Biochemist: What surface of the target does the binder cover?

Structural biologist: A helical stretch, the loop after it and the adjoining strand of an ABM domain-containing protein from Acetobacter. The binder is a nanobody that makes contact mainly through CDR2 and CDR3. Every structure and outcome here is computed, with nothing measured in an assay.

Biochemist: Here are the sequences, each numbered sequentially rather than by an antibody scheme.

Target: MSKIEVVAIVKVKPGKEAEAAAAMKACVEPSRAESTNHGYTPHRDLDNPDTLIFIERWDSREALQAHMETPHFRKMAAILEPLLAAPLSVHILQPL

Starting nanobody: QVQLQESGGGLVMTGGSLRLSCAVSGRTSDIYTFAWFRQAPGKEREFVSGMNVDSGRTYSADSVKDRFTISRDKTKNTVYLQMNSLKPEDTAVYYCAAWVVPISLIVIEDWLYKYWGQGTQVTVSS

A model of the two together, with the target as the first chain:
Amino acid sequence: MSKIEVVAIVKVKPGKEAEAAAAMKACVEPSRAESTNHGYTPHRDLDNPDTLIFIERWDSREALQAHMETPHFRKMAAILEPLLAAPLSVHILQPL
Amino acid sequence: QVQLQESGGGLVMTGGSLRLSCAVSGRTSDIYTFAWFRQAPGKEREFVSGMNVDSGRTYSADSVKDRFTISRDKTKNTVYLQMNSLKPEDTAVYYCAAWVVPISLIVIEDWLYKYWGQGTQVTVSS
Repeated sequence: MSKIEVVAIVKVKPGKEAEAAAAMKACVEPSRAESTNHGYTPHRDLDNPDTLIFIERWDSREALQAHMETPHFRKMAAILEPLLAAPLSVHILQPL
Repeated sequence: QVQLQESGGGLVMTGGSLRLSCAVSGRTSDIYTFAWFRQAPGKEREFVSGMNVDSGRTYSADSVKDRFTISRDKTKNTVYLQMNSLKPEDTAVYYCAAWVVPISLIVIEDWLYKYWGQGTQVTVSS
């Protein structure tokens, strides 16, 4: 099965971007250590400071779902949840 | 396993109200998020409103914000969608869905939700 690329959009409440970014950065190394991961990098939207974005690469949808059950993801999610201004948006992508 | 059953759909005039119910049974302790989705004819299924079970925090899509409210009665194991100020564009089959991944986040993507009801039709007429 071909690998997938993922864009996860994290919109936070005004003034919460630094706290959210810290939680997202803490999740990077454990996520990259997962054998199914091939890229995992948080970004800031330069034009929208309250928008943070993960750009990720995984073996499959199943790998992404398993990632979301890991302790490091659950820790990040618990920190992020009260900081969010909107639900998460997760896009599963293939190169054209 | 979790079972979801929607009810309360029907025909209503523009400007009217409906309350949809989603009866939840089975292993409800596994559920972290409830959400309502809808699908109009010829369109993709879209997120309407969702609730985080632990925090009680809710989100609604911009198109229904201030008109639709998700709520839950834990004693009846029932999730509701109160729909006010209904418009013809709200005509759709409405689905109740549940996410069982052990995190407390609401997501708008339908493919992440494991359990689905069969849907209930809402028709808003002029």

Is the first mutant, Y59S with I103M, tolerated without loss of affinity?

Structural biologist: Yes, predicted affinity is about unchanged, so the start remains the working design. In CDR2, Ser59 keeps the target's Pro87 but loses tyrosine's hydrogen bond to the Leu84 backbone and its contacts with Ala85 and Ala86. In CDR3, Met103 keeps Phe73 and Ala77 but leaves Arg74. New contacts elsewhere may compensate.

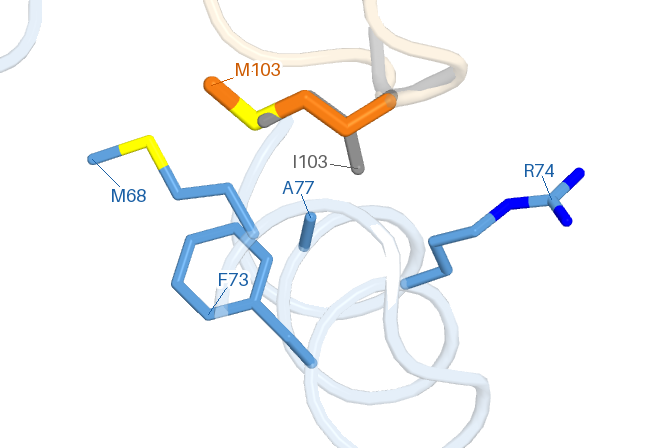
I103M near Phe73, Arg74 and Ala77, with the old side chain gray, the new orange and target residues blue. Here and below, any dashes link polar atoms that lie close in one sampled model; a bond that most other predictions lack is treated as absent in the text.

Biochemist: Is S55L, Y59V and L112R an improvement or a regression?

Structural biologist: A large predicted regression. Originally, Ser55 hydrogen-bonds to the target's Glu81, Tyr59 lies along its loop and Leu112 touches its Met68. The mutant cannot be placed reliably, so there are no new contacts to explain the loss.

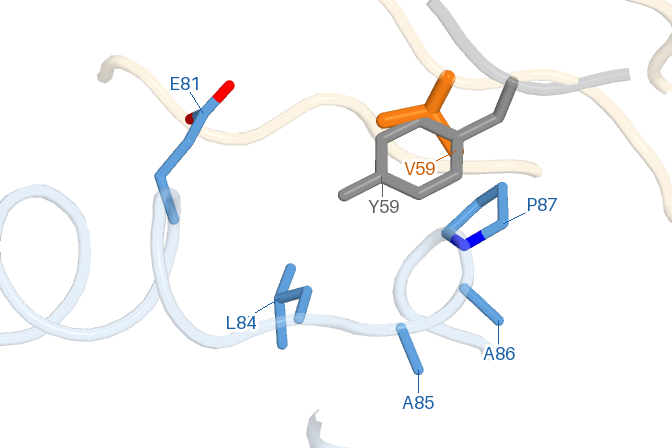
Y59V beside the target's Leu84 to Pro87.

Biochemist: What do V107A and E109N, both in CDR3, do to binding?

Structural biologist: Predicted binding becomes stronger, and this becomes the working design. Ala107 still reaches the target's Leu88, so a methyl group seems sufficient. Asn109 gives up Ser89 but keeps the hydrogen bond to the Val90 backbone. These contacts don't explain the gain.

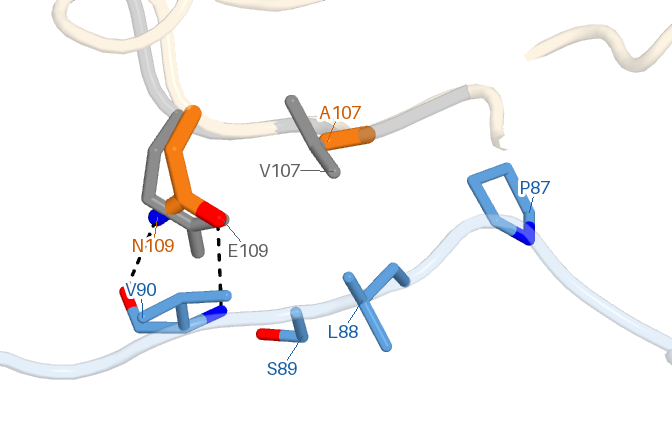
E109N and V107A near Leu88, Ser89 and Val90.

Biochemist: Are P102R, I103T and I106V tolerated?

Structural biologist: Yes, and predicted affinity improves, so all three are carried forward. Arg102 only grazes the target's Arg74, which proline rested against. The smaller Thr103 keeps Phe73 but leaves Ala77. Val106 loses Pro87 while preserving its backbone hydrogen bond with Leu88. With contacts thinning, the reason is unclear.

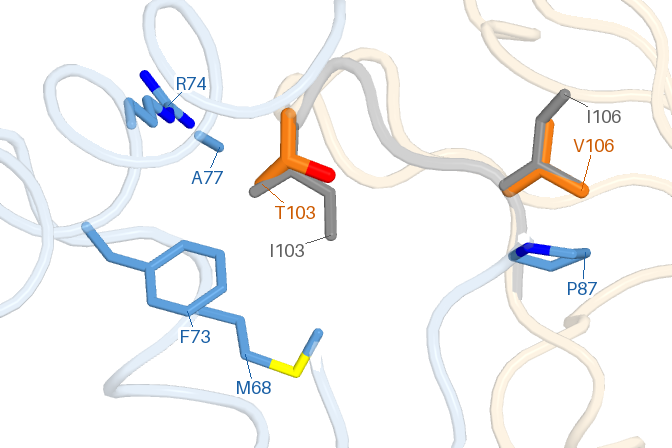
I103T and I106V with Phe73, Ala77 and Pro87.

Biochemist: Is D54N with S104G an improvement or a regression?

Structural biologist: A large predicted improvement, and the new working design. Position 54 in CDR2 has no stable target contact either way, and 104 in CDR3 only brushes Glu81. But that target glutamate trades its hydrogen bond with the binder's Ser55 for bonds with Asn52 and Tyr59, while Thr103 reaches Arg74. Removing a negative charge or adding glycine's flexibility may let the loops settle differently.

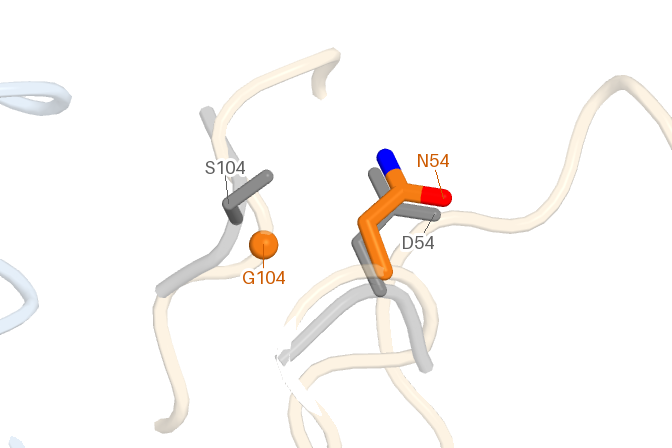
S104G and D54N, with no target residue close enough to draw.

Biochemist: What follows from R102L, L105I and L112I in CDR3?

Structural biologist: Predicted binding weakens. Leu102 still touches the target's Arg74, without the like-charge pairing. However, Ile105 loses Phe73, Ile112 shifts from Met68 to Val90, and the binder's Tyr59 stops hydrogen-bonding to Glu81. Isoleucine branches closer to the backbone than leucine and may fit these sites less well.

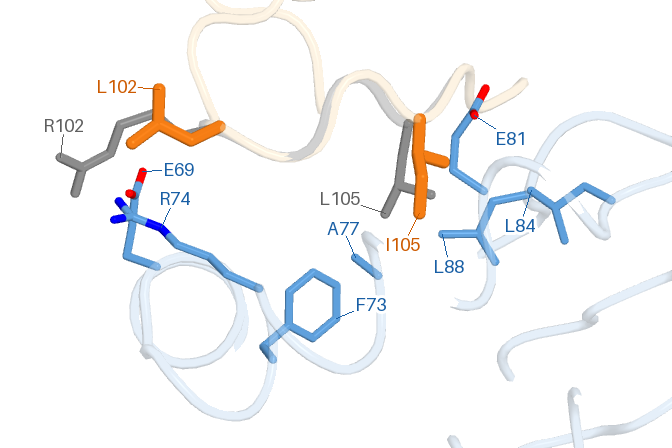
L105I and R102L near Phe73, Arg74 and Ala77.

Biochemist: Can the working design tolerate T103L, V106I and N109R?

Structural biologist: No, predicted affinity falls sharply. Ile106 regains the target's Pro87 and Arg109 adds a hydrogen bond to His91. But Leu103 keeps only Phe73, losing Arg74 and Ala77, and the binder's Tyr59 again releases Glu81. The added contacts apparently cannot offset disruption along the helix.

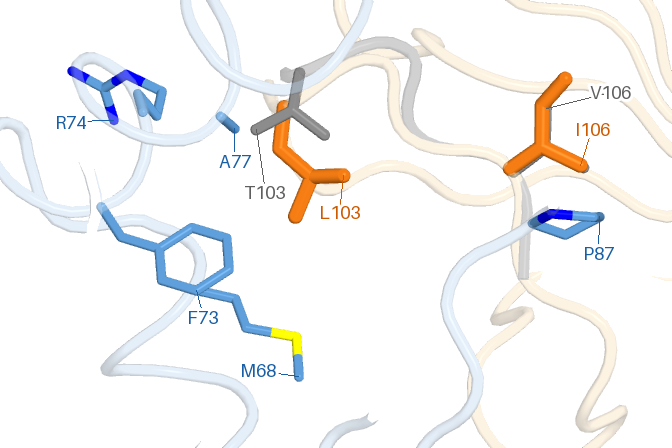
T103L and V106I with Phe73, Arg74, Ala77 and Pro87.

Biochemist: Is R57S, T103D and L105I a step forward or back?

Structural biologist: A long step back in the prediction. Ser57 in CDR2 forfeits arginine's salt bridge to the target's Glu81. Asp103 slides from Phe73 and Arg74 toward Ala78, and Ile105 again misses Phe73. A carboxylate probably suits that aromatic patch poorly, though any of the three could contribute.

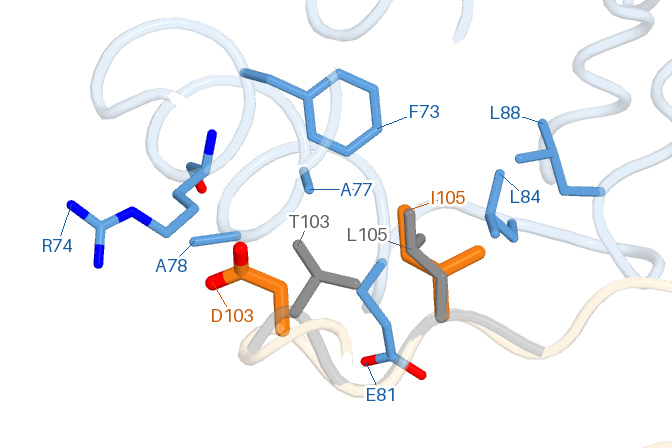
L105I and T103D around Phe73, Ala77 and Ala78.

Biochemist: How do Y59R and I108F affect binding?

Structural biologist: Predicted binding is about unchanged, so neither is kept. Arg59 loses the target's Ala85 and Ala86 but forms a salt bridge with Glu81 and a hydrogen bond to the Leu84 backbone, perhaps an even trade. Phe108 in CDR3 reproduces isoleucine's contacts with Pro87, Leu88 and Ser89.

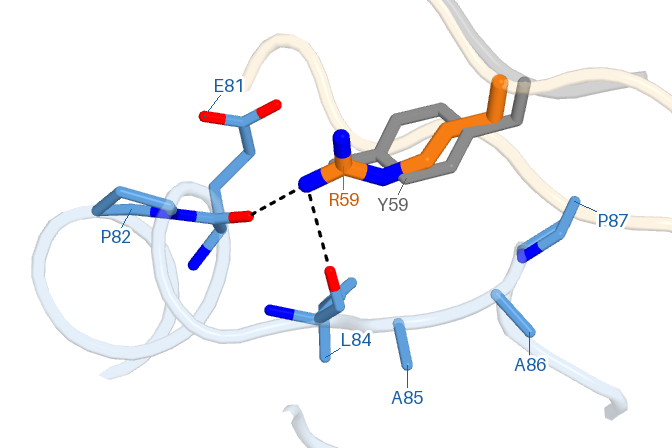
Y59R near Glu81, Leu84 and Pro87.

Biochemist: Does affinity hold with W99K and W111S in CDR3?

Structural biologist: No, it is predicted to drop steeply. Trp99 only skimmed the target's Met68, and lysine finds no lasting partner. Trp111 spanned Arg61, Gln65, Val90 and Ile92, whereas serine hardly reaches that surface. Losing this broad ring is the likelier cause, although Trp99 might also support the binder's loop.

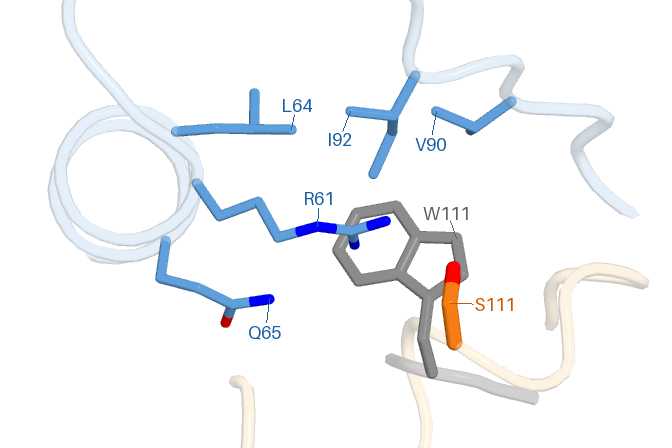
W111S facing Arg61, Gln65, Val90 and Ile92.

Biochemist: Is W111E with L112I better or worse?

Structural biologist: Worse, by the prediction. Glu111 makes only glancing contact with the target's Arg61, Val90 and Ile92, and forms no salt bridge. Ile112 again swaps Met68 for Val90. This site seems to favor a large nonpolar surface over a complementary charge.

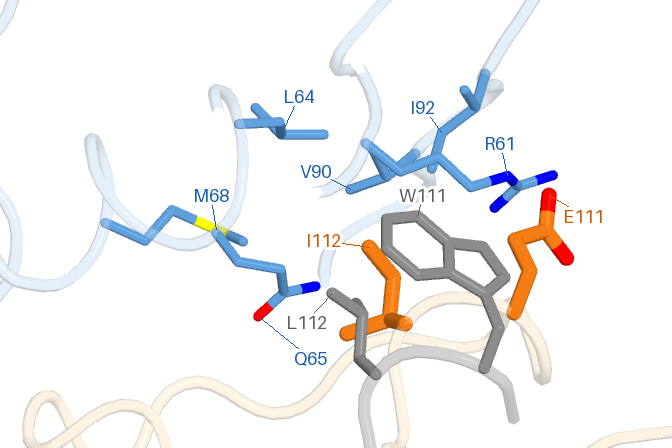
W111E and L112I among Arg61, Met68, Val90 and Ile92.

Biochemist: What is the consequence of R102Y, T103L and N109R?

Structural biologist: Much weaker predicted binding. Tyr102 retains the target's Arg74 and Arg109 retains Val90, but Leu103 abandons Phe73, Arg74 and Ala77 for fleeting contact with Ala78 and Glu81. The binder's Tyr59 also loses its bonds to Glu81. Since T103L and N109R come together both times, their effects can't be separated.

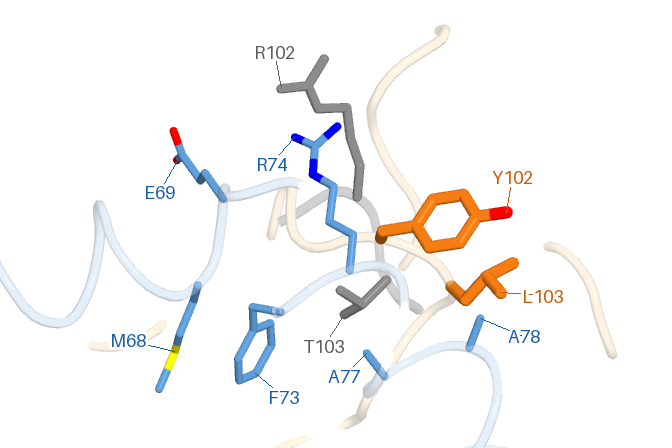
T103L and R102Y near Phe73, Arg74 and Ala78.

Biochemist: Are R102T and T103K tolerated?

Structural biologist: No, predicted affinity declines. Thr102 replaces a like-charge pairing with a hydrogen bond to the target's Arg74, yet Lys103 leaves threonine's site and touches only Ala78. The binder's Arg57 and Tyr59 also loosen their hold on Glu81. Lysine's positive charge may be unwelcome beside Arg74.

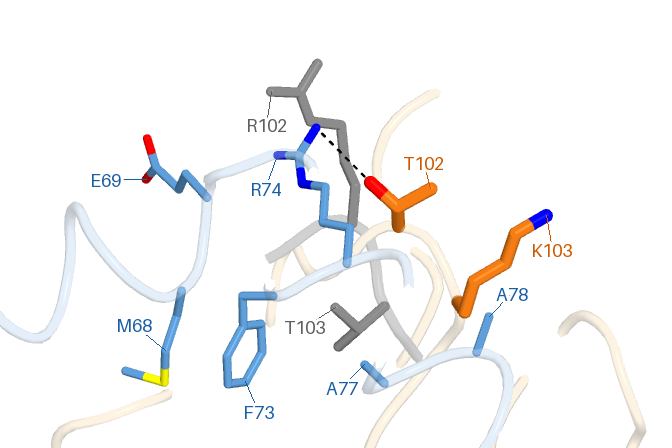
T103K and R102T near Phe73, Arg74 and Ala78.

Biochemist: Is T103K, G104K and L105F an improvement or a regression?

Structural biologist: A large predicted regression. Phe105 adds the target's Leu80 and Leu84 to leucine's contacts, but Lys103 swings away to hydrogen-bond with Gln65, and Lys104 merely skirts Ala78 and Glu81. Once more, the binder's Tyr59 lets go of Glu81. So much added bulk may displace this part of CDR3.

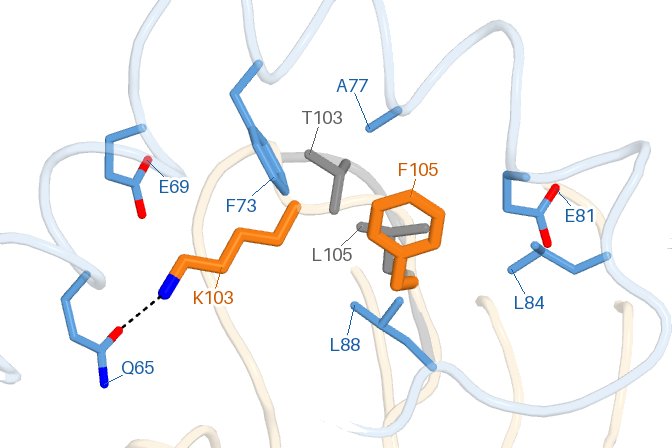
L105F and T103K with Gln65, Phe73, Leu80's neighbor Glu81, and Leu84.

Biochemist: What do R57L and I108M do?

Structural biologist: They weaken predicted binding. Leu57 still touches the target's Glu81 but cannot form the salt bridge, and it loses Pro82. Met108 keeps Pro87 and the backbone bond with Leu88 but drops Ser89. The missing charge is a plausible cause.

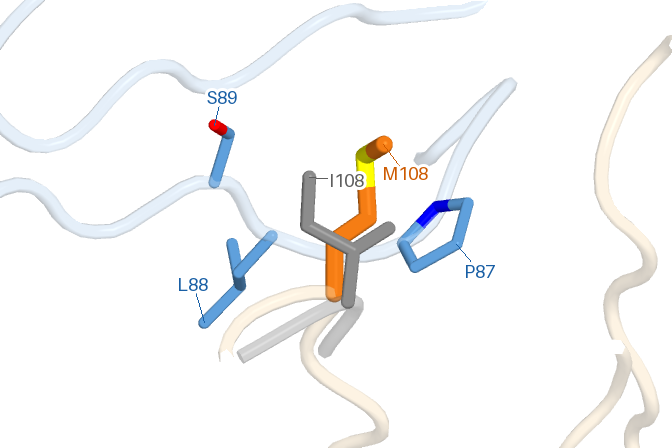
I108M beside Pro87, Leu88 and Ser89.

Biochemist: Is R57L tolerated alongside Y59W?

Structural biologist: No, predicted affinity is lower. Leu57 again lacks the salt bridge, and Trp59 covers much of the target's loop without tyrosine's hydrogen bonds to Glu81. Nonpolar contact appears to be a poor substitute around that carboxylate.

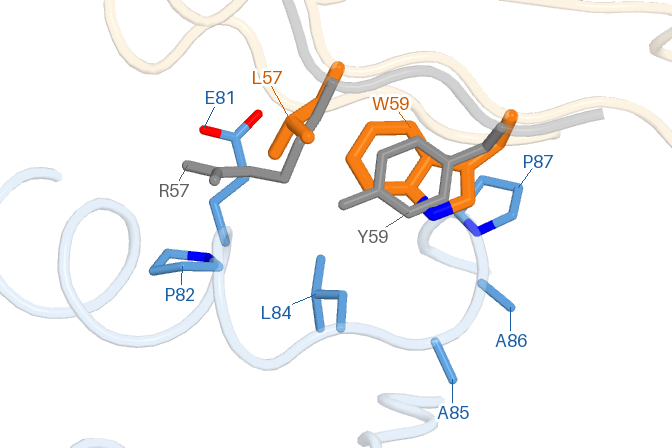
Y59W and R57L near Glu81, Pro82 and Pro87.

Biochemist: Which design is best overall?

Structural biologist: The one carrying D54N, P102R, I103T, S104G, I106V, V107A and E109N. It has a confidently modelled interface and is predicted to bind far better than the start.

Final nanobody: QVQLQESGGGLVMTGGSLRLSCAVSGRTSDIYTFAWFRQAPGKEREFVSGMNVNSGRTYSADSVKDRFTISRDKTKNTVYLQMNSLKPEDTAVYYCAAWVVRTGLVAINDWLYKYWGQGTQVTVSS

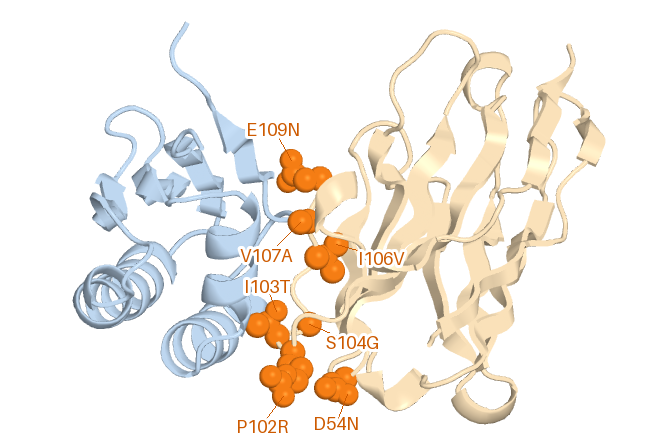
The final complex, with the target pale blue, the binder pale orange and changed side chains as orange spheres.

Biochemist: So what does this target want from a binder?

Structural biologist: The predictions favor surrounding its Glu81 with hydrogen-bond donors and positive charge, supplied by the binder's Asn52, Arg57 and Tyr59. Against its Phe73 and Ala77, they favor compact Thr103 and nonpolar Leu105, with glycine between them. Binder positions 106 and 108 pair with the Leu88 backbone whichever side chain is tried, alanine suffices at 107, and Asn109 bonds to the Val90 backbone. Trp111 provides a broad ring over Arg61, Gln65, Val90 and Ile92, while Leu112 meets Met68.

Because mutations always come in groups, single-position preferences remain inferences. Still, the predictions argue against removing Arg57's charge, putting leucine or a charged residue at 103, using isoleucine at 105 or 112, and replacing Trp111 with a smaller polar residue.